# Binder design against a Sel1 repeat family protein

The target is a Sel1 repeat family protein from Micromonosporaceae.

Target sequence: MPSMRDQPTAQQLLTLARAGDLEPILHLCDLDGHGDLLAYKWLTVAADFGHDDADDLIDDVLQVTSLRYDDDSSLTGEVHFELGVAYLTGGDGLPVDPELARRHLTAAADARYPAGIQGGDELVEAARAALTGGDRPLFDAIYPPAT

Starting binder sequence: NKIKEKLEELKETLVESYEKIVDYVYENKSEIFKMRNSDDPEIKEVTKDFIKILKDIADYFRKSRDFLEYLIENV

Predicted complex (target, then binder):
């Protein structure tokens, strides 16, 4: 089991998520800063890979997070936007999967991320610009280019 | 007026008490999630219920805070 005192690499987390080894991922919640969101992200990836036991843990992480945030949609929206782009591009070593990308980008847009934050238009344009050989029309359908 | 001042004092006390609860949970978050993943199914189930109760506490705190704010603005 990898050491959880330091933040694991994306490759280590992907290995855990692919195998459905959820306990080390859940303990990311112990990290200072954005540990809750990191756990949310990689539990979500585990669920995407078919490890349905991740769904209950995701709910529990969000329930504890609700103590500090009465609207966590912007926080989870960031994770879904990141995953959506990663599933389009193969980021973090994720498989290219347009259907998962569509679901995550839709979840991010429904959470009004990044459009609902300051500088959000710049974040959208940076993500659009980083799409090389990816499914830009899929991204544009969810985040239309400005006219 | 004295009613408004007492309502503001109550709201302040409510917020302060709630913040203490949040601090205790986050200080013990690692242990809570360890119990959530316990090999003992009874400990696991009780811990899942406890986490759900924490969500309910958060919801009731926000409702109570919002109600007090409404009263303060309308007294």
């Amino acid at each position: 089991m990898p050491s959880m005192r330091d933040q694991p690499t994306a490759q280590q987390l992907l290995t855990l998520a692919r195998a459905g080894d959820l306990e080390p991922i859940l303990h990311l919640c112990d990290l200072d800063g954005h540990g809750d969101l990191l756990a949310y992200k990689w539990l979500t990836v585990a669920a995407d890979f078919g490890h349905d036991d991740a769904d209950d843990l995701i709910d529990d992480v969000l329930q504890v997070t609700s103590l500090r945030y009465d609207d966590d949609s912007s926080l989870t929206g960031e994770v879904h936007f990141e995953l959506g782009v990663a599933y389009l591009t193969g980021g973090d070593g994720l498989p290219v999967d347009p259907e998962l990308a569509r679901r995550h980008l839709t979840a991010a847009a429904d959470a009004r991320y990044p459009a609902g934050i300051q500088g959000g238009d710049e974040l959208v344009e940076a993500a659009r610009a980083a799409l090389t050989g990816g499914d830009r029309p899929l991204f544009d359908a969810i985040y239309p280019p400005a006219t | 007026n004295k009613i408004k001042e007492k309502l503001e004092e109550l709201k302040e006390t409510l917020v302060e008490s709630y913040e203490k609860i949040v601090d205790y949970v986050y200080e013990n978050k690692s242990e809570i999630f360890k119990m959530r993943n316990s090999d003992d199914p009874e400990i696991k189930e009780v811990t899942k219920d406890f986490i759900k109760i924490l969500k309910d506490i958060a919801d009731y705190f926000r409702k109570s805070r919002d109600f007090l704010e409404y009263l303060i603005e309308n007294v």

All structures and binding outcomes here are computed predictions, not measurements.

## Variant 1

Q: Is the p.Tyr26Leu variant predicted to bind the target less well than the starting design?

A: No, it is predicted to bind better, and it becomes the current lead. Tyr26, on the binder's first helix, hydrogen-bonds to target Asp36 and the Val64 backbone while touching Val64, Leu67 and Arg68. Leucine keeps only the Val64 contact. Elsewhere, binder Arg36 gains a hydrogen bond to the target Asp56 backbone and binder Asn37 meets target Leu26, though some other packing is lost. The smaller side chain may let the helix settle more favorably.

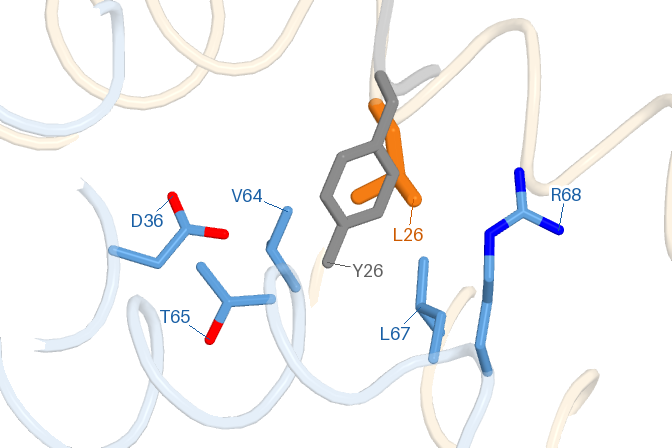
Close-up of p.Tyr26Leu with target Asp36, Val64, Thr65, Leu67 and Arg68, showing the old side chain in gray, the new one in orange and target residues in blue. Only one of the repeated predictions is pictured each time, with dashes for its possible hydrogen bonds; the text follows the consensus of the predictions, so the two can differ.

## Variant 2

Q: Where does p.Lys29Leu stand relative to the current lead in predicted binding?

A: Far behind, so it is dropped. Binder Lys29, on the first helix, lies against target Cys29 and forms a salt bridge with target Asp36. Leucine touches target Cys29 and Val64 but has no charge to offer the aspartate. The salt bridge from binder Asp23 to target Arg68 also disappears. Greasy contact seems a poor substitute for a positive charge here.

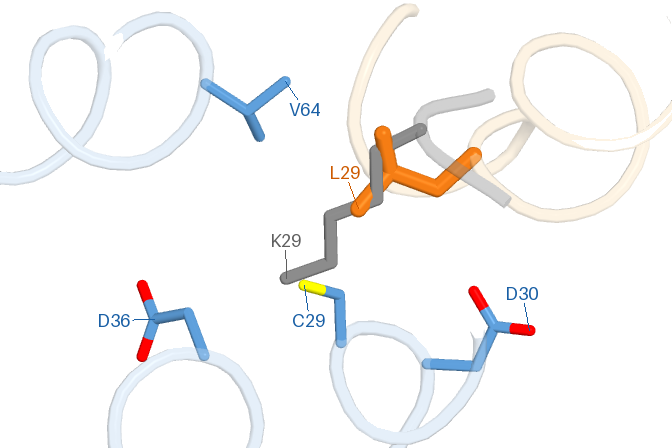
Close-up of p.Lys29Leu with target Cys29, Asp30, Asp36 and Val64.

## Variant 3

Q: Does p.Lys55Gln leave predicted binding intact?

A: Yes, essentially untouched, and the current lead keeps its lysine. Position 55, on the binder's second helix, rests against target Gln63 with either side chain. That partner is neutral, which suggests that the contact needs no positive charge.

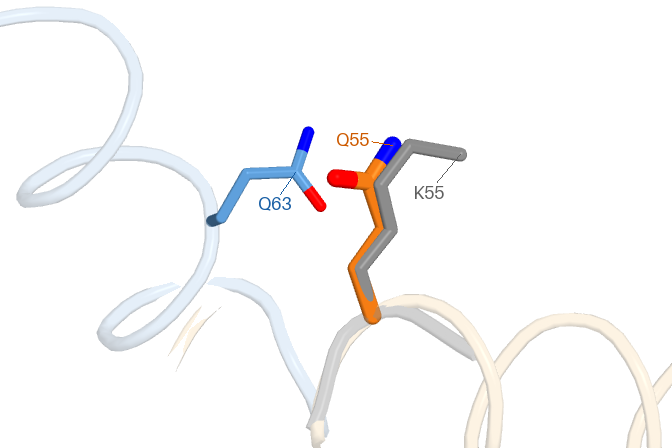
Close-up of p.Lys55Gln with target Gln63.

## Variant 4

Q: Is p.Lys34Asp + p.Arg65Gln expected to bind more tightly than the current lead?

A: No, predicted binding is far weaker, and neither mutation is kept. In the lead, binder Lys34 only grazes target Glu23, while binder Arg65 forms a salt bridge with target Asp70. The variant cannot be placed reliably on the target, so its contacts are unknown. Putting an acid near a glutamate and removing the arginine's charge could each hurt, but their effects cannot be separated.

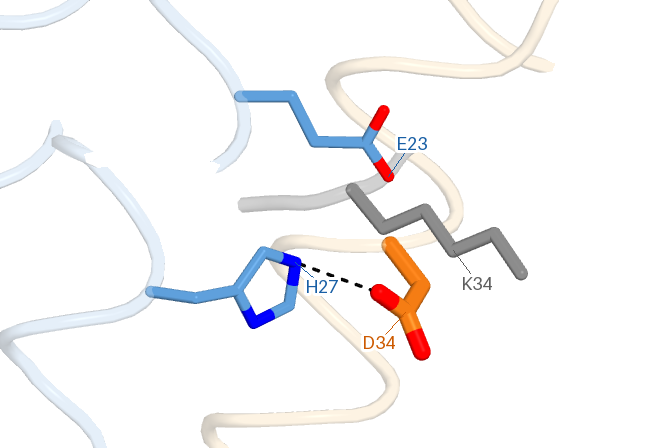
Close-up of p.Lys34Asp with target Glu23 and His27.

## Variant 5

Q: Is p.Arg36Lys + p.Arg65Met predicted to be worse at binding than the current lead?

A: Yes, much worse, with no dependable model of the complex, and both are discarded. In the lead, binder Arg36 pairs with target Asp56 and Asp60, hydrogen-bonds to the Asp56 backbone and lies against Leu57. Lysine retains the charge but lacks arginine's broad, forked tip, while methionine at binder position 65 cannot form a salt bridge with target Asp70. Either change may be responsible.

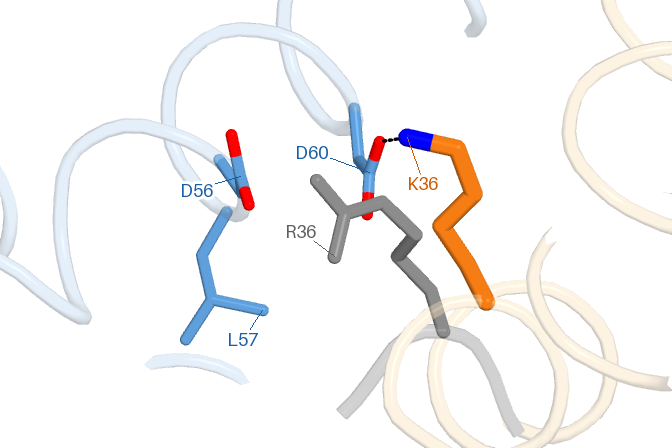
Close-up of p.Arg36Lys with target Asp56, Leu57 and Asp60.

## Variant 6

Q: Would p.Lys48Phe + p.Lys55Arg be expected to bind less well than the current lead?

A: Yes, far less well, so the lead stands. Both lysines lie on the binder's second helix, Lys48 just brushing target Asp60 and Lys55 touching target Gln63. The variant yields no trustworthy binding arrangement. Phenylalanine removes a positive charge near an acid and arginine adds bulk, but such modest original contacts do not explain so large a loss.

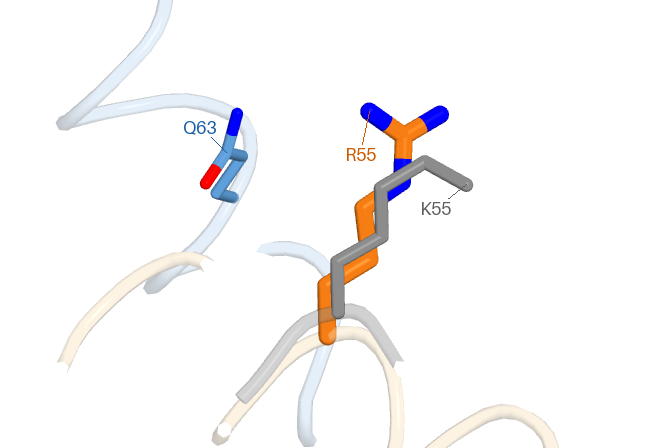
Close-up of p.Lys55Arg with target Gln63.

## Variant 7

Q: How does p.Tyr18Trp + p.Phe33Glu compare with the current lead in predicted binding?

A: It falls far behind, its position on the target is uncertain, and it is set aside. In the lead, binder Tyr18 hydrogen-bonds to the target Leu67 backbone, and binder Phe33 sits against target Leu26, Cys29, Val61, Val64 and Thr65. Burying glutamate in that largely nonpolar patch would probably be costly. The bulkier tryptophan, which lacks tyrosine's hydroxyl, may also contribute.

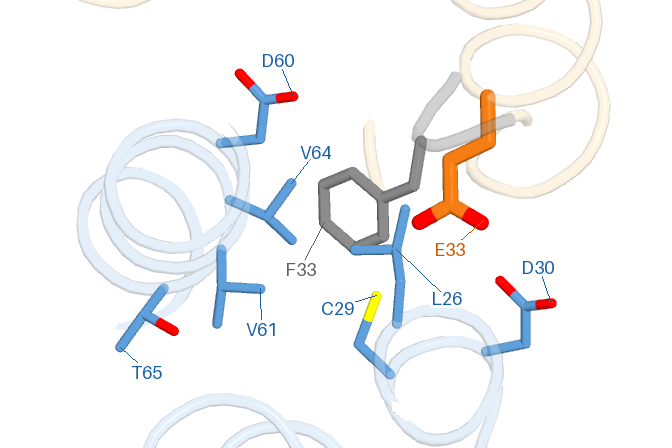
Close-up of p.Phe33Glu with target Leu26, Cys29, Asp60, Val61, Val64 and Thr65.

## Variant 8

Q: Does modelled binding survive p.Asn37His + p.Leu54Arg?

A: No, it is severely impaired, and neither mutation goes forward. In the lead, binder Asn37 touches target Leu26 and binder Leu54 touches target Leu67. No convincing complex emerges for the variant. Histidine may crowd the first site, and arginine brings a charge to a hydrophobic contact at the second, but neither can be singled out.

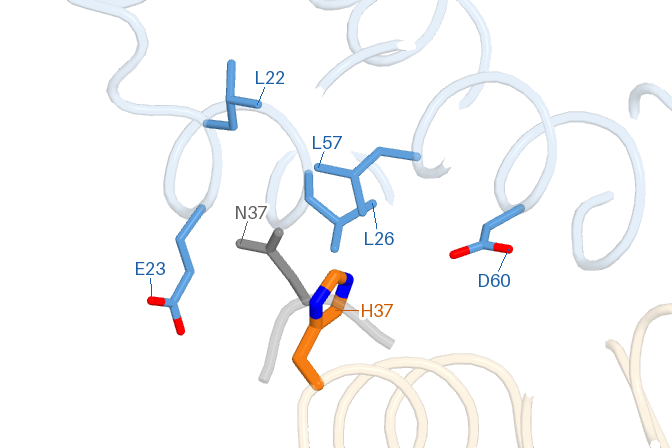
Close-up of p.Asn37His with target Leu22, Glu23, Leu26, Leu57 and Asp60.

## Variant 9

Q: Is p.Phe33Tyr predicted to bind more tightly than the current lead?

A: No, modelled binding is much weaker, with no reliable placement, and the mutation is rejected. The only addition is a hydroxyl on the binder ring that contacts target Leu26, Cys29, Val61, Val64 and Thr65. This patch probably offers too little room for the extra group, or no suitable hydrogen-bond partner.

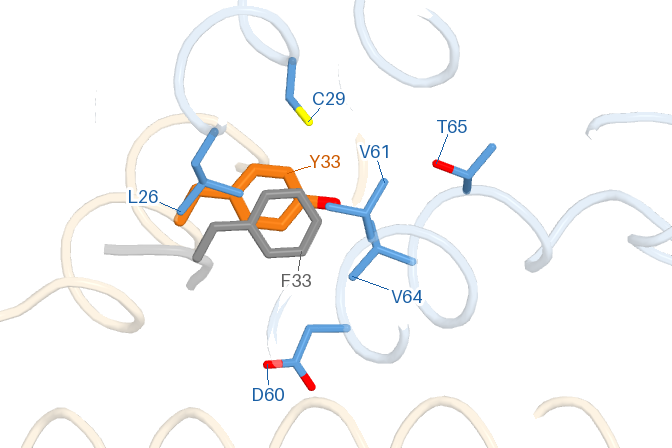
Close-up of p.Phe33Tyr with target Leu26, Cys29, Asp60, Val61, Val64 and Thr65.

## Variant 10

Q: Is p.Glu8Lys a worse binder than the current lead in the predictions?

A: No, it is better, and it becomes the current lead. Position 8, early in the binder's first helix, makes no consistent contact with the target as either residue, so contacts do not explain the gain. A more positive binder might suit this acidic target at long range, but that is conjecture.

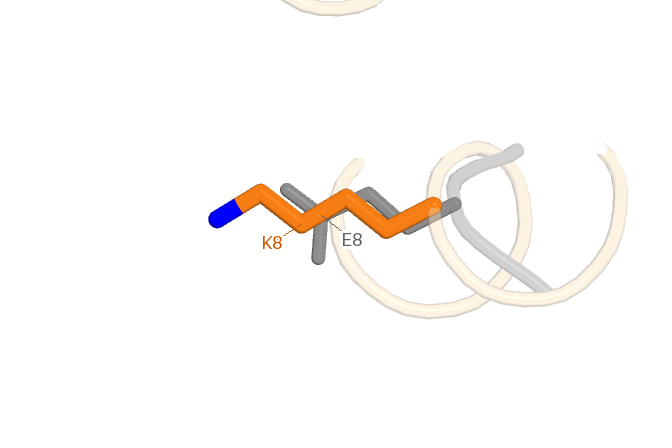
Close-up of p.Glu8Lys, with no target residue near enough to be drawn.

## Variant 11

Q: Would p.Tyr18Phe + p.Phe33Leu be predicted to bind less well than the current lead?

A: No, it is expected to bind better, and both mutations join the lead. Binder position 18 trades its hydrogen bond to the target Leu67 backbone for nonpolar contact with that residue. Binder Leu33 keeps target Cys29, Val61 and Val64 but gives up Leu26 and Thr65. Binder Arg62 gains a hydrogen bond to the target Leu67 backbone, while binder Leu54 loses touch with Leu67. The hydrophobic surfaces may fit together better, though this comparison cannot divide the credit.

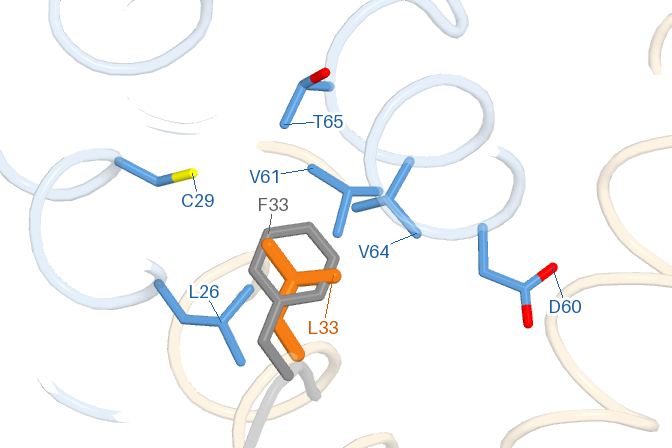
Close-up of p.Phe33Leu with target Leu26, Cys29, Asp60, Val61, Val64 and Thr65.

## Variant 12

Q: Where do the predictions place p.Leu33Tyr relative to the current lead?

A: Far behind, so leucine stays. Binder Leu33 nestles against target Cys29, Val61 and Val64, whereas the tyrosine variant has no credible bound arrangement. As in variant 9, a large ring with a polar tip appears ill suited to this patch.

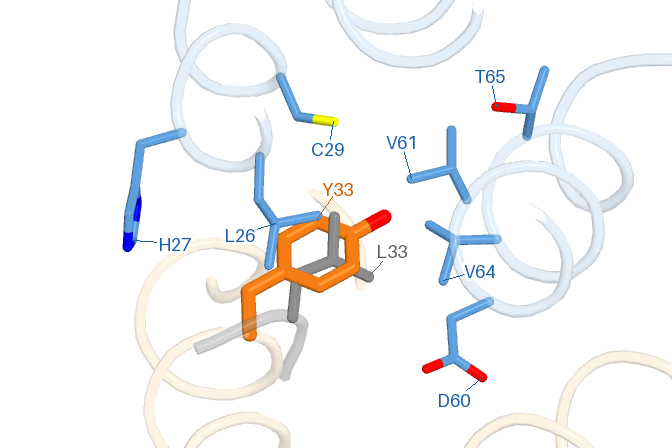
Close-up of p.Leu33Tyr with target Leu26, Cys29, Val61, Val64 and Thr65.

## Variant 13

Q: Does p.Leu26Tyr leave predicted binding intact?

A: No, it impairs binding in the model and is not kept. Binder Leu26 now touches target Thr65. Tyrosine retains that contact, reaches target Leu67 and Arg68, and hydrogen-bonds to their backbones. Binder Glu19 also gains a salt bridge with target Arg68. However, binder Phe18 loses target Leu67, and binder Lys29 and Leu33 lose their packing against target Cys29. In line with variant 1, the ring seems to win local contacts at the expense of the wider fit.

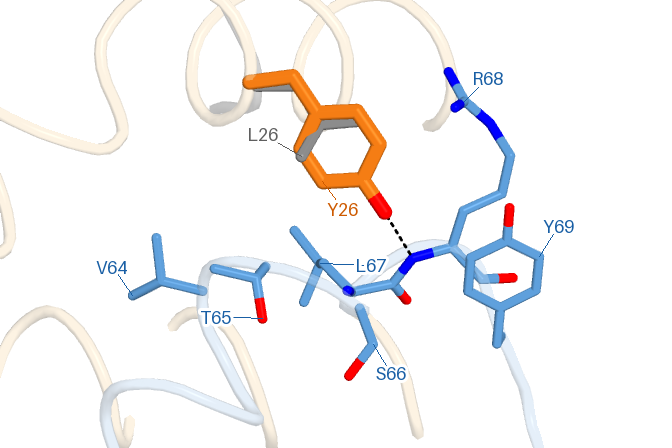
Close-up of p.Leu26Tyr with target Val64, Thr65, Leu67 and Arg68.

## Variant 14

Q: Is p.Lys29Leu + p.Arg62Trp modelled as binding more tightly than the current lead?

A: No, predicted binding is far weaker, and the lead is unchanged. Binder Leu29 still touches target Cys29 and Val64 but forfeits the Asp36 salt bridge and the hydrogen bond to the Cys29 backbone. On the second helix, binder Arg62 pairs with target Asp70 and hydrogen-bonds to the Leu67 and Tyr69 backbones. Tryptophan instead bonds to the target Ser66 backbone and lies against Tyr69 and Asp70, without a salt bridge. Since p.Lys29Leu alone is very damaging in variant 2, tryptophan's own effect remains unclear.

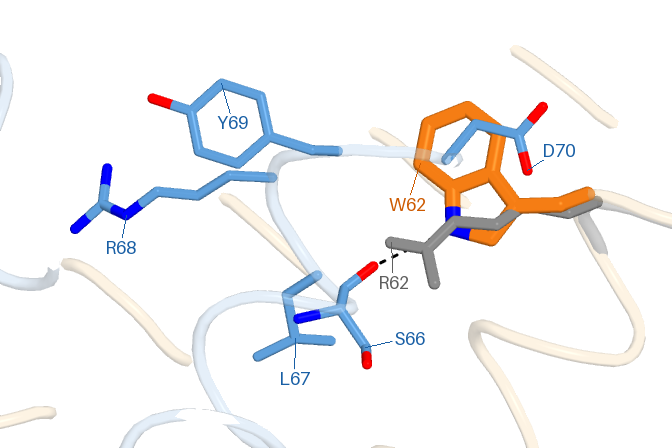
Close-up of p.Arg62Trp, with the old binder laid onto the new pose, beside target Ser66, Leu67, Arg68, Tyr69 and Asp70.

## Variant 15

Q: Is p.Leu33Phe predicted to be worse at binding than the current lead?

A: Yes, far worse, and leucine is retained. Phenylalanine adds target Leu26 and Thr65 to the Cys29, Val61 and Val64 contacts. Meanwhile, binder Phe18 loses target Leu67 and binder Leu54 regains it. The larger ring may shift how the helices sit. This reversal isolates part of variant 11: with Phe18 present, Leu33 is strongly favored, while a separate benefit from Phe18 remains unshown.

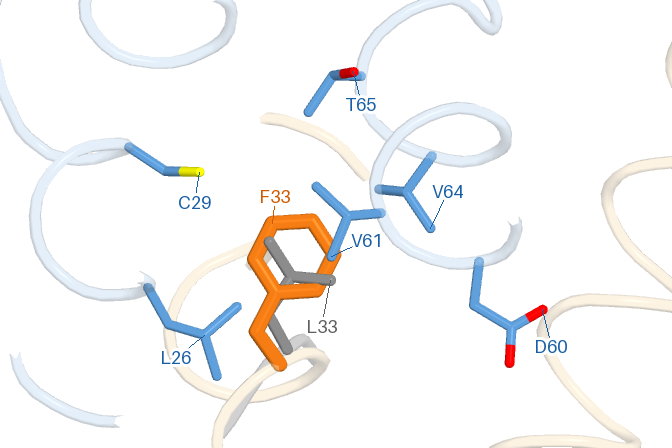
Close-up of p.Leu33Phe with target Leu26, Cys29, Asp60, Val61, Val64 and Thr65.

## Variant 16

Q: Would p.Leu33Phe + p.Asp66Asn be expected to bind less well than the current lead?

A: Yes, much less well, and both are dropped. Binder Phe33 makes the same contacts as in variant 15, and binder Phe18 again loses target Leu67. Binder Ile51 also loses target Gln63. Binder position 66 has no lasting target contact as either residue, so the loss probably comes from Phe33, with asparagine offering no rescue.

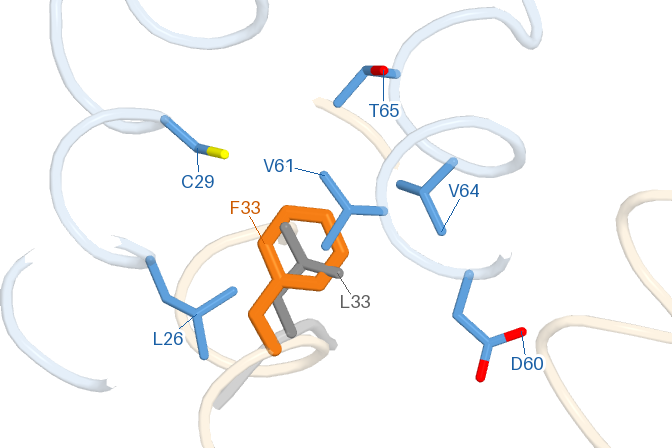
Close-up of p.Leu33Phe with target Leu26, Cys29, Asp60, Val61, Val64 and Thr65.

## The final design

The best design is variant 11, which carries p.Glu8Lys + p.Tyr18Phe + p.Tyr26Leu + p.Phe33Leu. It is predicted to bind far better than the starting design, with a confidently modelled interface.

Final binder sequence: NKIKEKLKELKETLVESFEKIVDYVLENKSEILKMRNSDDPEIKEVTKDFIKILKDIADYFRKSRDFLEYLIENV

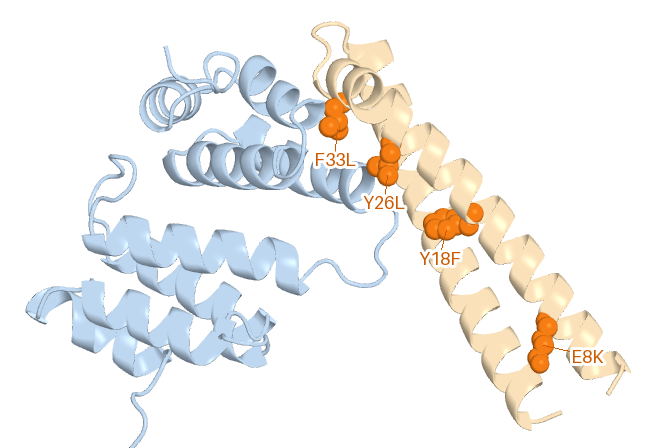
The whole final complex, with the target in pale blue, the binder in pale orange and the side chains that differ from the start as orange spheres.

## What the target wants from a binder

The predictions favor a compact hydrophobic center. Leucine at binder position 33 meets target Cys29, Val61 and Val64, and leucine at 26 meets target Thr65. Binder Phe18, Val22 and Val25 cover target Leu67, while binder Ile51 lies against target Asp60, Gln63 and Val64.

Around this center, the models favor positive side chains facing the target's acids. The clearest case is binder Lys29 with target Asp36. Binder Arg36 pairs with target Asp56 and Asp60, and binder Arg62 and Arg65 with target Asp70, although these arginines are only ever mutated alongside another residue. Binder Asp23 adds a salt bridge to target Arg68, and binder Ser30 a hydrogen bond to target Asp30. Binder position 55 accepts lysine or glutamine, and lysine is preferred to glutamate at position 8 for reasons the contacts do not reveal.

The predictions argue against tyrosine at binder positions 26 and 33, phenylalanine at 33 alongside Phe18, and trading Lys29 for leucine. At both 26 and 33, the smaller leucine does better even though an aromatic ring touches more of the target.